# Side-chain substitutions in a nanobody against a bacterial DUF4844 domain-containing protein

The target is a bacterial DUF4844 domain-containing protein: MPTYAENLNAIKNAYPFAAWRASYHDGLEQYTQENCDAAQHIFDTLITDLIAGGEQASEKQKVALFQKAIEATNELPEDMIETGEREQLCELTNTITLACGLQPEKYSDGEGLASEWREW

The starting nanobody, numbered sequentially along its chain: QVQLQESGGGLVQAGGSLRLSCAASGYTGGISRMGWYRQAPGKEREFVAAISRRGFANYADSVKGRFTISRDNAKNTVYLQMNSLKPEDTAVYYCAAFEWVGGELVKYWGQGTQVTVSS

All structures and outcomes described here are predictions from a model, and none has been checked by experiment.

## Trial 1: Ser32Asp

Ser32Asp, in CDR1, is predicted to boost binding over the starting design and is carried forward. Serine only grazes target Glu82, whereas aspartate rests against target Glu82 and Thr83 and hydrogen-bonds to the Thr83 side chain and the backbone of Thr83 and Gly84. These residues begin a helix, where exposed backbone amides suit a carboxylate. That fit probably outweighs repulsion from the target's nearby Glu82 and Glu85.

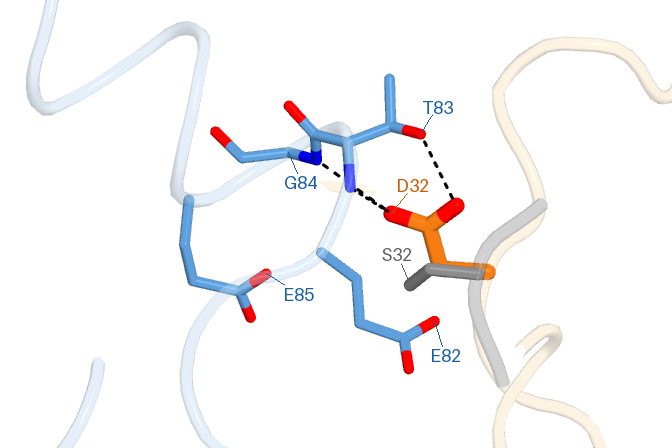
Ser32Asp beside target Glu82, Thr83, Gly84 and Glu85, with the old side chain gray, the new one orange and target residues blue. Only one of the repeated predictions is pictured each time, with dashes for its possible hydrogen bonds; only those that persist from model to model count as bonds in the text.

## Trial 2: Arg33Tyr

The neighboring substitution Arg33Tyr is predicted to boost binding and joins Asp32 in the best design so far. Arginine forms a salt bridge with target Glu85 and a hydrogen bond to the Asp79 backbone. Tyrosine instead lies against target Leu28, Glu82 and Glu85 and hydrogen-bonds to Tyr31 and Glu85. A ring with a polar tip appears to suit this mixed surface better than a flexible cation does.

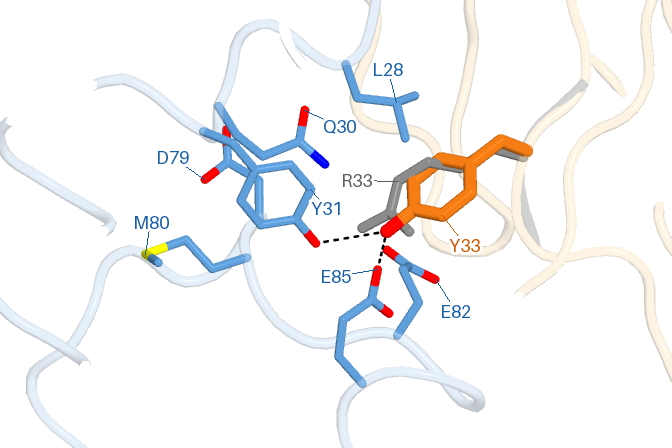
Arg33Tyr among target Leu28, Gln30, Tyr31, Asp79, Glu82 and Glu85.

## Trial 3: Trp100Leu

In CDR3, Trp100Leu is predicted to diminish binding sharply, so tryptophan stays. The indole spans two target helices, touching Ala19, Trp20 and Ser23 on one and Gly84, Glu85 and Gln88 on the other, and the residue hydrogen-bonds to Glu85. Leucine reaches only target Thr83 and Gly84. It is probably too small to cover this surface, and its side chain has no hydrogen-bond donor.

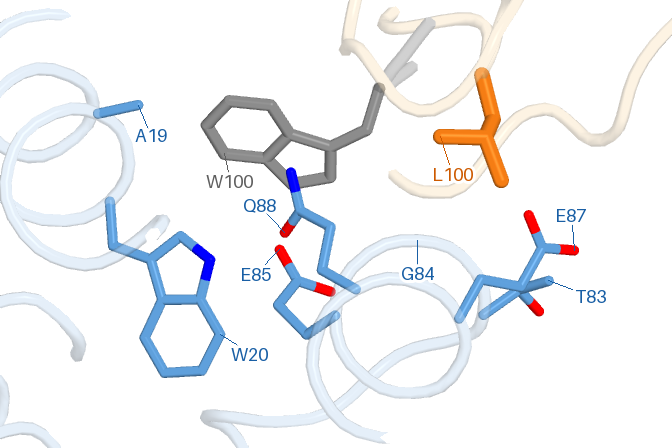
Trp100Leu with target Ala19, Trp20, Thr83, Gly84, Glu85 and Gln88.

## Trial 4: Arg53Thr/Asn58Arg

The CDR2 pair Arg53Thr/Asn58Arg is predicted to diminish binding and is set aside. Thr53 loses arginine's hydrogen bond to target Thr83. Arg58 gives up asparagine's bond to the target Gly27 backbone, gaining a bond to Gln30 and a salt bridge with Asp79. The new contacts apparently fail to repay the losses, although the cost cannot be assigned to either substitution.

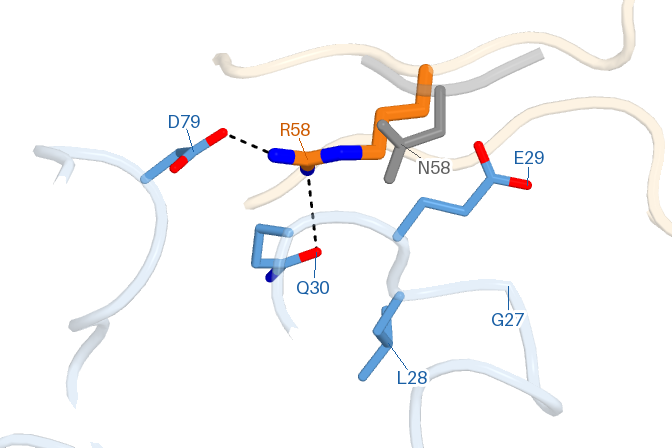
Asn58Arg near target Gly27, Glu29, Gln30 and Asp79.

## Trial 5: Asp32Asn/Tyr33Arg

Made together, Asp32Asn/Tyr33Arg are predicted to diminish binding greatly, and neither is kept. Asn32 hydrogen-bonds to target Glu85 but loses aspartate's hold on the Gly84 backbone. Arg33 reaches the target Asp79 backbone but lacks tyrosine's bonds to Tyr31 and Glu85. The binder's Trp100 also loses contact with target Glu85, which suggests that these positions share one polar network.

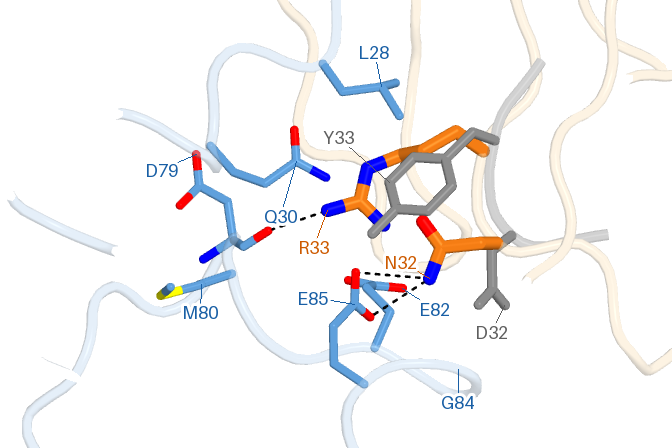
Asp32Asn/Tyr33Arg with target Leu28, Gln30, Asp79, Glu82, Gly84 and Glu85.

## Trial 6: Phe98His

Phe98His, in CDR3, is predicted to diminish binding and is dropped. Phenylalanine leans against target Asp26, and histidine replaces that contact with a hydrogen bond to the same residue's backbone. The bond may not cover the cost of stripping water from a more polar ring.

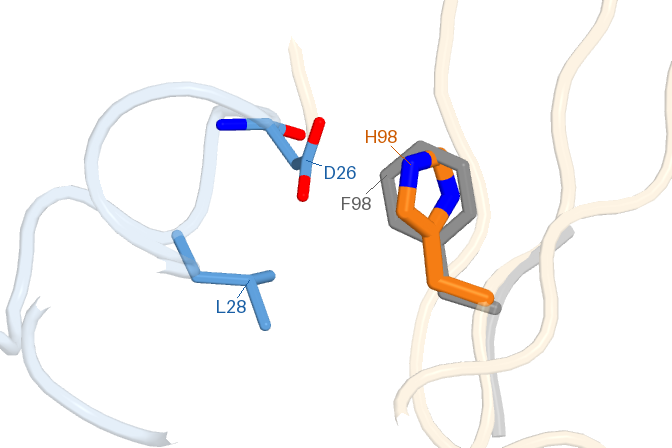
Phe98His beside target Asp26 and Leu28.

## Trial 7: Asn58Gly

Removing a CDR2 side chain with Asn58Gly is predicted to diminish binding, so asparagine remains. It hydrogen-bonds to the backbone of target Gly27 and touches Glu29 in the same loop, while glycine makes no lasting contact. A short amide seems well placed to hold this loop.

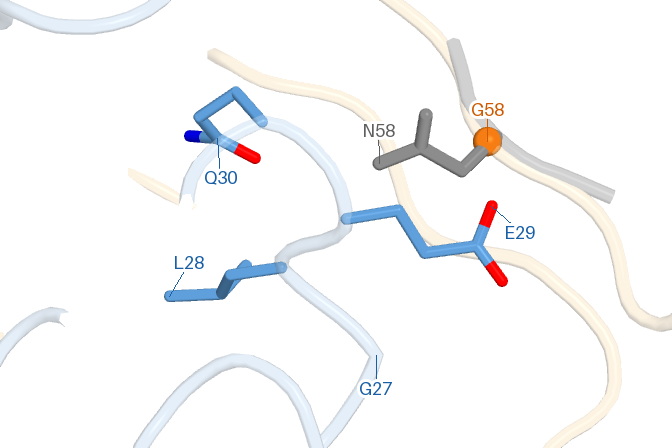
Asn58Gly next to target Gly27, Leu28, Glu29 and Gln30.

## Trial 8: Asp32Leu

Asp32Leu is predicted to diminish binding severely and is not adopted. The variant cannot be placed reliably on the target, so its contacts are unknown. Leucine branches as aspartate does, but its side chain cannot hydrogen-bond to the target Gly84 backbone, a plausible reason for the loss.

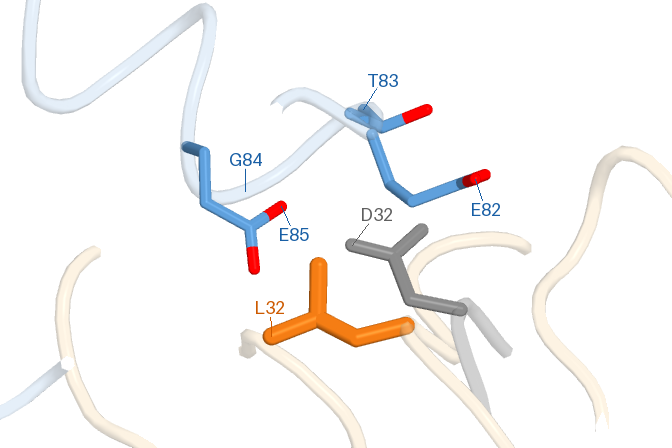
Asp32Leu, laid onto the earlier design's pose, with target Glu82, Thr83, Gly84 and Glu85.

## Trial 9: Tyr33Val/Arg54His

Combining Tyr33Val/Arg54His is predicted to diminish binding greatly, leaving the best design so far unchanged. No dependable arrangement of the complex emerges. Valine lacks the reach and hydroxyl with which Tyr33 engages target Tyr31 and Glu85. Histidine may be too short to reproduce Arg54's bonds to the backbone of target Glu78 and Ile81. Either change, or both, could be responsible.

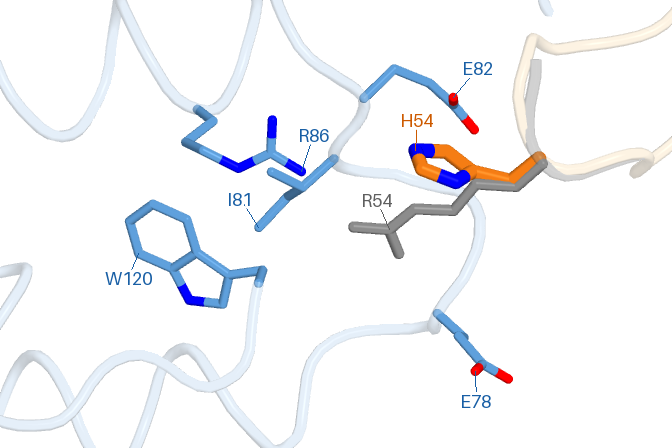
Arg54His, overlaid on the earlier design's pose, with target Glu78, Ile81 and Glu82.

## Trial 10: Gly29Phe/Arg53Tyr

Gly29Phe/Arg53Tyr, spanning CDR1 and CDR2, is predicted to boost binding, and both substitutions are carried forward. Position 29 has no persistent target contact before or after, and Tyr53 merely brushes target Glu82, losing arginine's bond to Thr83. These local contacts do not explain the gain. The effect may be indirect, since binder Tyr33 gains a hydrogen bond to target Gln30 and binder Leu105 now meets target Leu28.

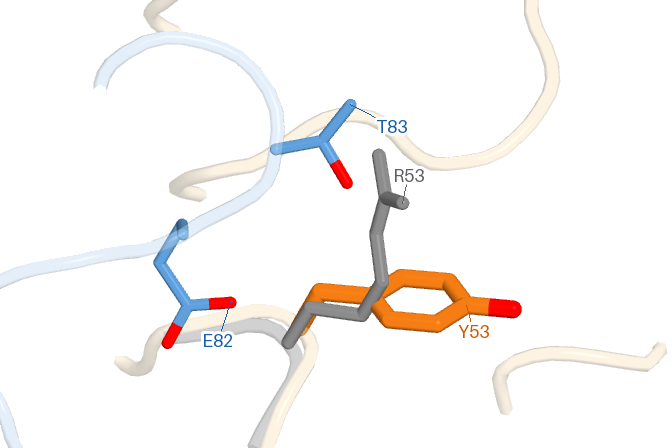
Arg53Tyr beside target Glu82 and Thr83.

## Trial 11: Phe98Leu

Back in CDR3, Phe98Leu is predicted to boost binding and enters the best design so far. Leucine makes less contact with target Asp26 than phenylalanine does, but binder Leu105 gains a contact with target Ser23. A smaller side chain that stays nonpolar, unlike histidine, may let the loop settle more closely against the target.

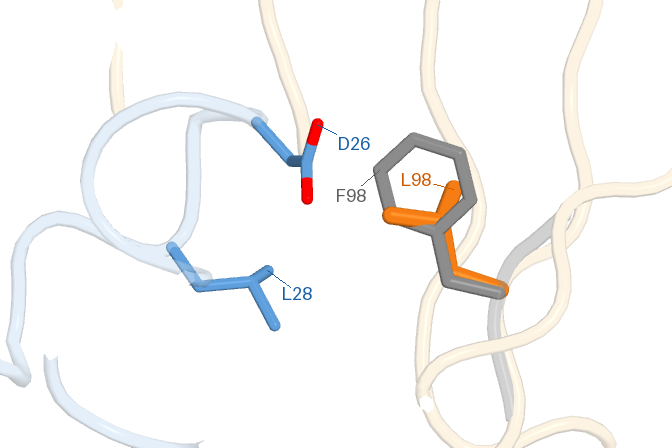
Phe98Leu with target Asp26 and Leu28.

## Trial 12: Phe56Pro/Asn58Gly

The double substitution Phe56Pro/Asn58Gly is predicted to diminish binding strongly and is discarded. Phe56 covers target Glu78 and Asp79, whereas proline reaches only Asp79. Gly58 again forfeits the bond to target Gly27, and binder Ser52 loses its close fit against target Glu82. Asn58Gly alone costs less in an earlier background, so proline probably adds to the damage, perhaps by reshaping CDR2.

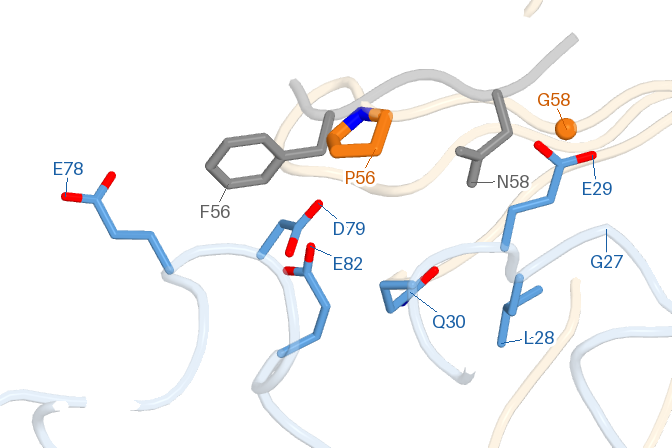
Phe56Pro/Asn58Gly with target Gly27, Glu29, Glu78, Asp79 and Glu82.

## Trial 13: Tyr33Arg

On its own, Tyr33Arg is predicted to diminish binding, so tyrosine is retained. Arginine still touches target Leu28 and Glu82, hydrogen-bonds to Tyr31 and forms a salt bridge with Glu85. However, the bond to target Gln30 disappears, as do binder Leu105's contacts with target Ser23 and Leu28. Complementary charge seems only a partial replacement for the ring's fit.

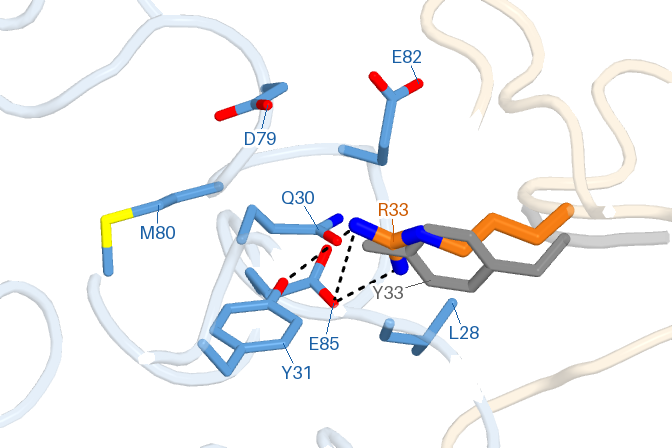
Tyr33Arg among target Leu28, Gln30, Tyr31, Glu82 and Glu85.

## Trial 14: Arg54Tyr/Lys107Arg

Arg54Tyr/Lys107Arg is predicted to diminish binding steeply and is not kept. The modelled complex is too uncertain for its contacts to be read. Beforehand, Arg54 hydrogen-bonds to the backbone of target Glu78 and Ile81, and Lys107 forms a salt bridge with target Asp26. Tyrosine removes a cation suited to backbone carbonyls, while Arg107 preserves charge but alters shape. Their separate effects remain unresolved.

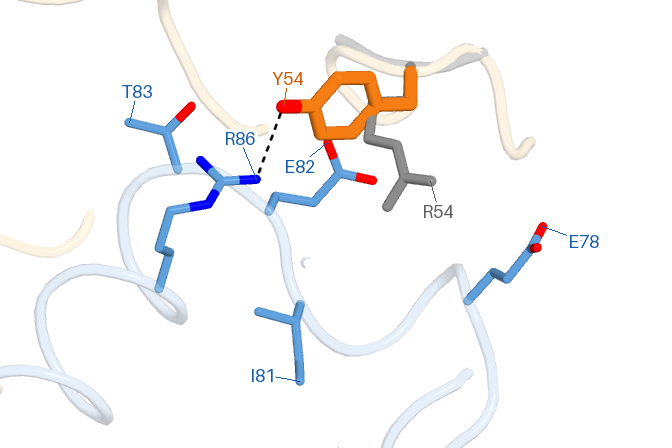
Arg54Tyr near target Glu78, Ile81, Glu82, Thr83 and Arg86.

## Trial 15: Tyr33Thr

Exchanging one hydroxyl-bearing residue for another, Tyr33Thr is predicted to diminish binding greatly and is rejected. The variant finds no reliable position on the target. Threonine's hydroxyl probably lies too near the main chain to reach target Gln30, Tyr31 and Glu85 as tyrosine's does.

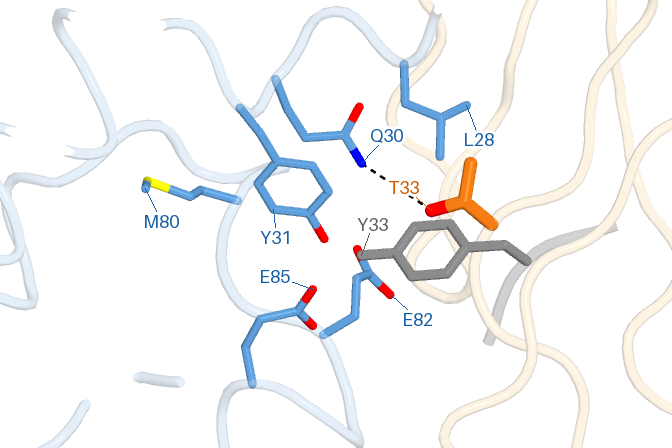
Tyr33Thr with target Leu28, Gln30, Tyr31, Glu82 and Glu85.

## Trial 16: Tyr33Phe

Tyr33Phe is predicted to diminish binding sharply, and tyrosine again stays. The ring still lies against target Leu28 and Glu82, but its hydrogen bonds to Gln30, Tyr31 and Glu85 are gone. Because only the hydroxyl is removed, this trial points to that group as central. It also suggests why arginine, which can reach some of the same polar partners, costs less.

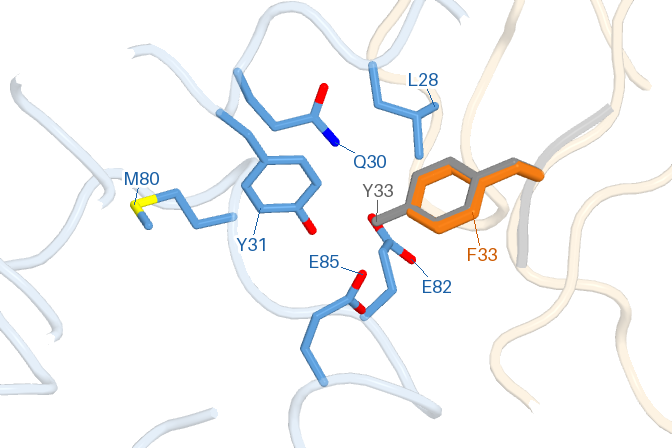
Tyr33Phe among target Leu28, Gln30, Tyr31, Met80, Glu82 and Glu85.

## Trial 17: Ser52Tyr

In CDR2, Ser52Tyr is predicted to diminish binding by a wide margin, so serine remains. Serine fits against target Glu82 and hydrogen-bonds to it. Tyrosine instead contacts target Gln30 and Asp79, bonding to Gln30. The longer side chain apparently carries its hydroxyl away from a more valuable partner.

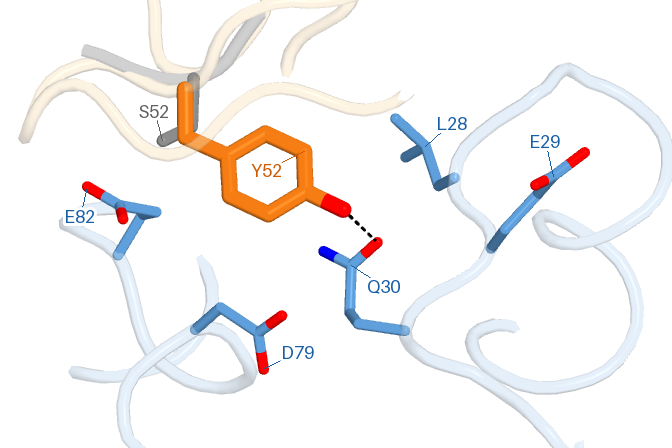
Ser52Tyr near target Gln30, Asp79 and Glu82.

## Trial 18: Gly103Val/Leu105Ile

The CDR3 pair Gly103Val/Leu105Ile is predicted to diminish binding and is left out. Gly103 only skims target Ala19 and Gln88, whereas valine reaches Pro16, and the binder's Gly102 backbone gains a bond to target Gln88. Isoleucine, however, keeps little of leucine's contact with target Ser23, Asp26 and Leu28. That loss may outweigh the gains, though neither substitution is tested alone.

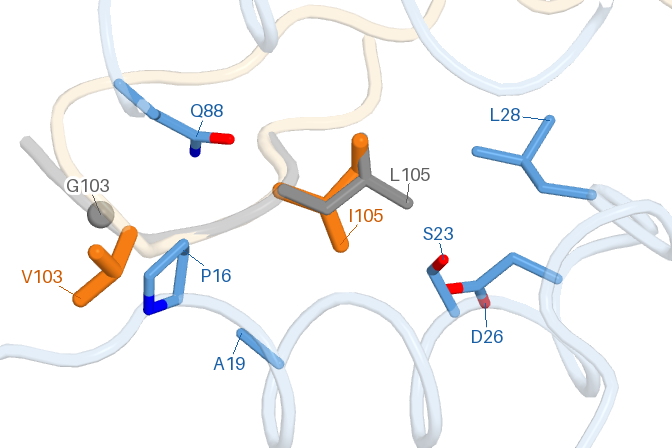
Gly103Val/Leu105Ile with target Pro16, Ala19, Ser23, Asp26, Leu28 and Gln88.

## The design with Gly29Phe/Ser32Asp/Arg33Tyr/Arg53Tyr/Phe98Leu

The best design overall comes from trial 11. Its interface is modelled with confidence, and it is predicted to bind far better than the starting nanobody.

Its sequence is: QVQLQESGGGLVQAGGSLRLSCAASGYTFGIDYMGWYRQAPGKEREFVAAISYRGFANYADSVKGRFTISRDNAKNTVYLQMNSLKPEDTAVYYCAALEWVGGELVKYWGQGTQVTVSS

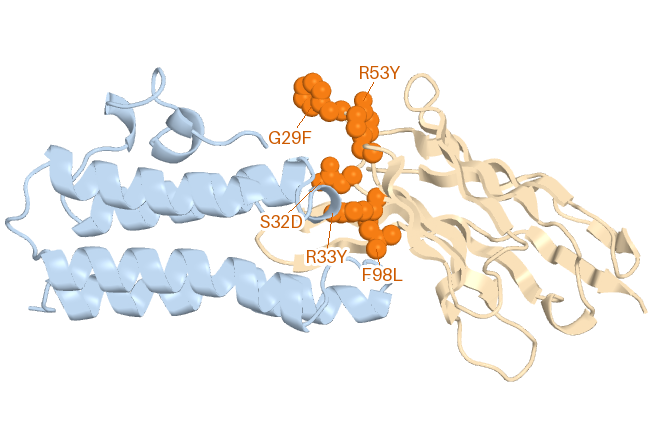
The whole final complex, with the target pale blue, the binder pale orange and side chains that differ from the start as orange spheres.

## What this target wants from a binder

Although the site is acidic, the predictions favor well-placed hydrogen bonds and close fit over simply adding positive charge. In CDR1 they favor aspartate at 32, against the exposed start of a target helix, and tyrosine at 33, whose ring delivers a hydroxyl to target Gln30, Tyr31 and Glu85.

In CDR2 they favor a small hydroxyl-bearing residue at 52 for target Glu82 and a short amide at 58 for the Gly27 backbone. In CDR3 they favor a broad indole at 100 to span the target helices and a modest nonpolar side chain at 98. The binder's Arg54, Phe56, Leu105 and Lys107 also line the interface and seem worth keeping, though the evidence for them, as for Phe29 and Tyr53, comes only from paired substitutions.

The predictions argue against placing leucine at 32, shortening Tyr33 or removing its hydroxyl, putting a bulky ring at 52 or a polar one at 98, and trimming Asn58 or Trp100.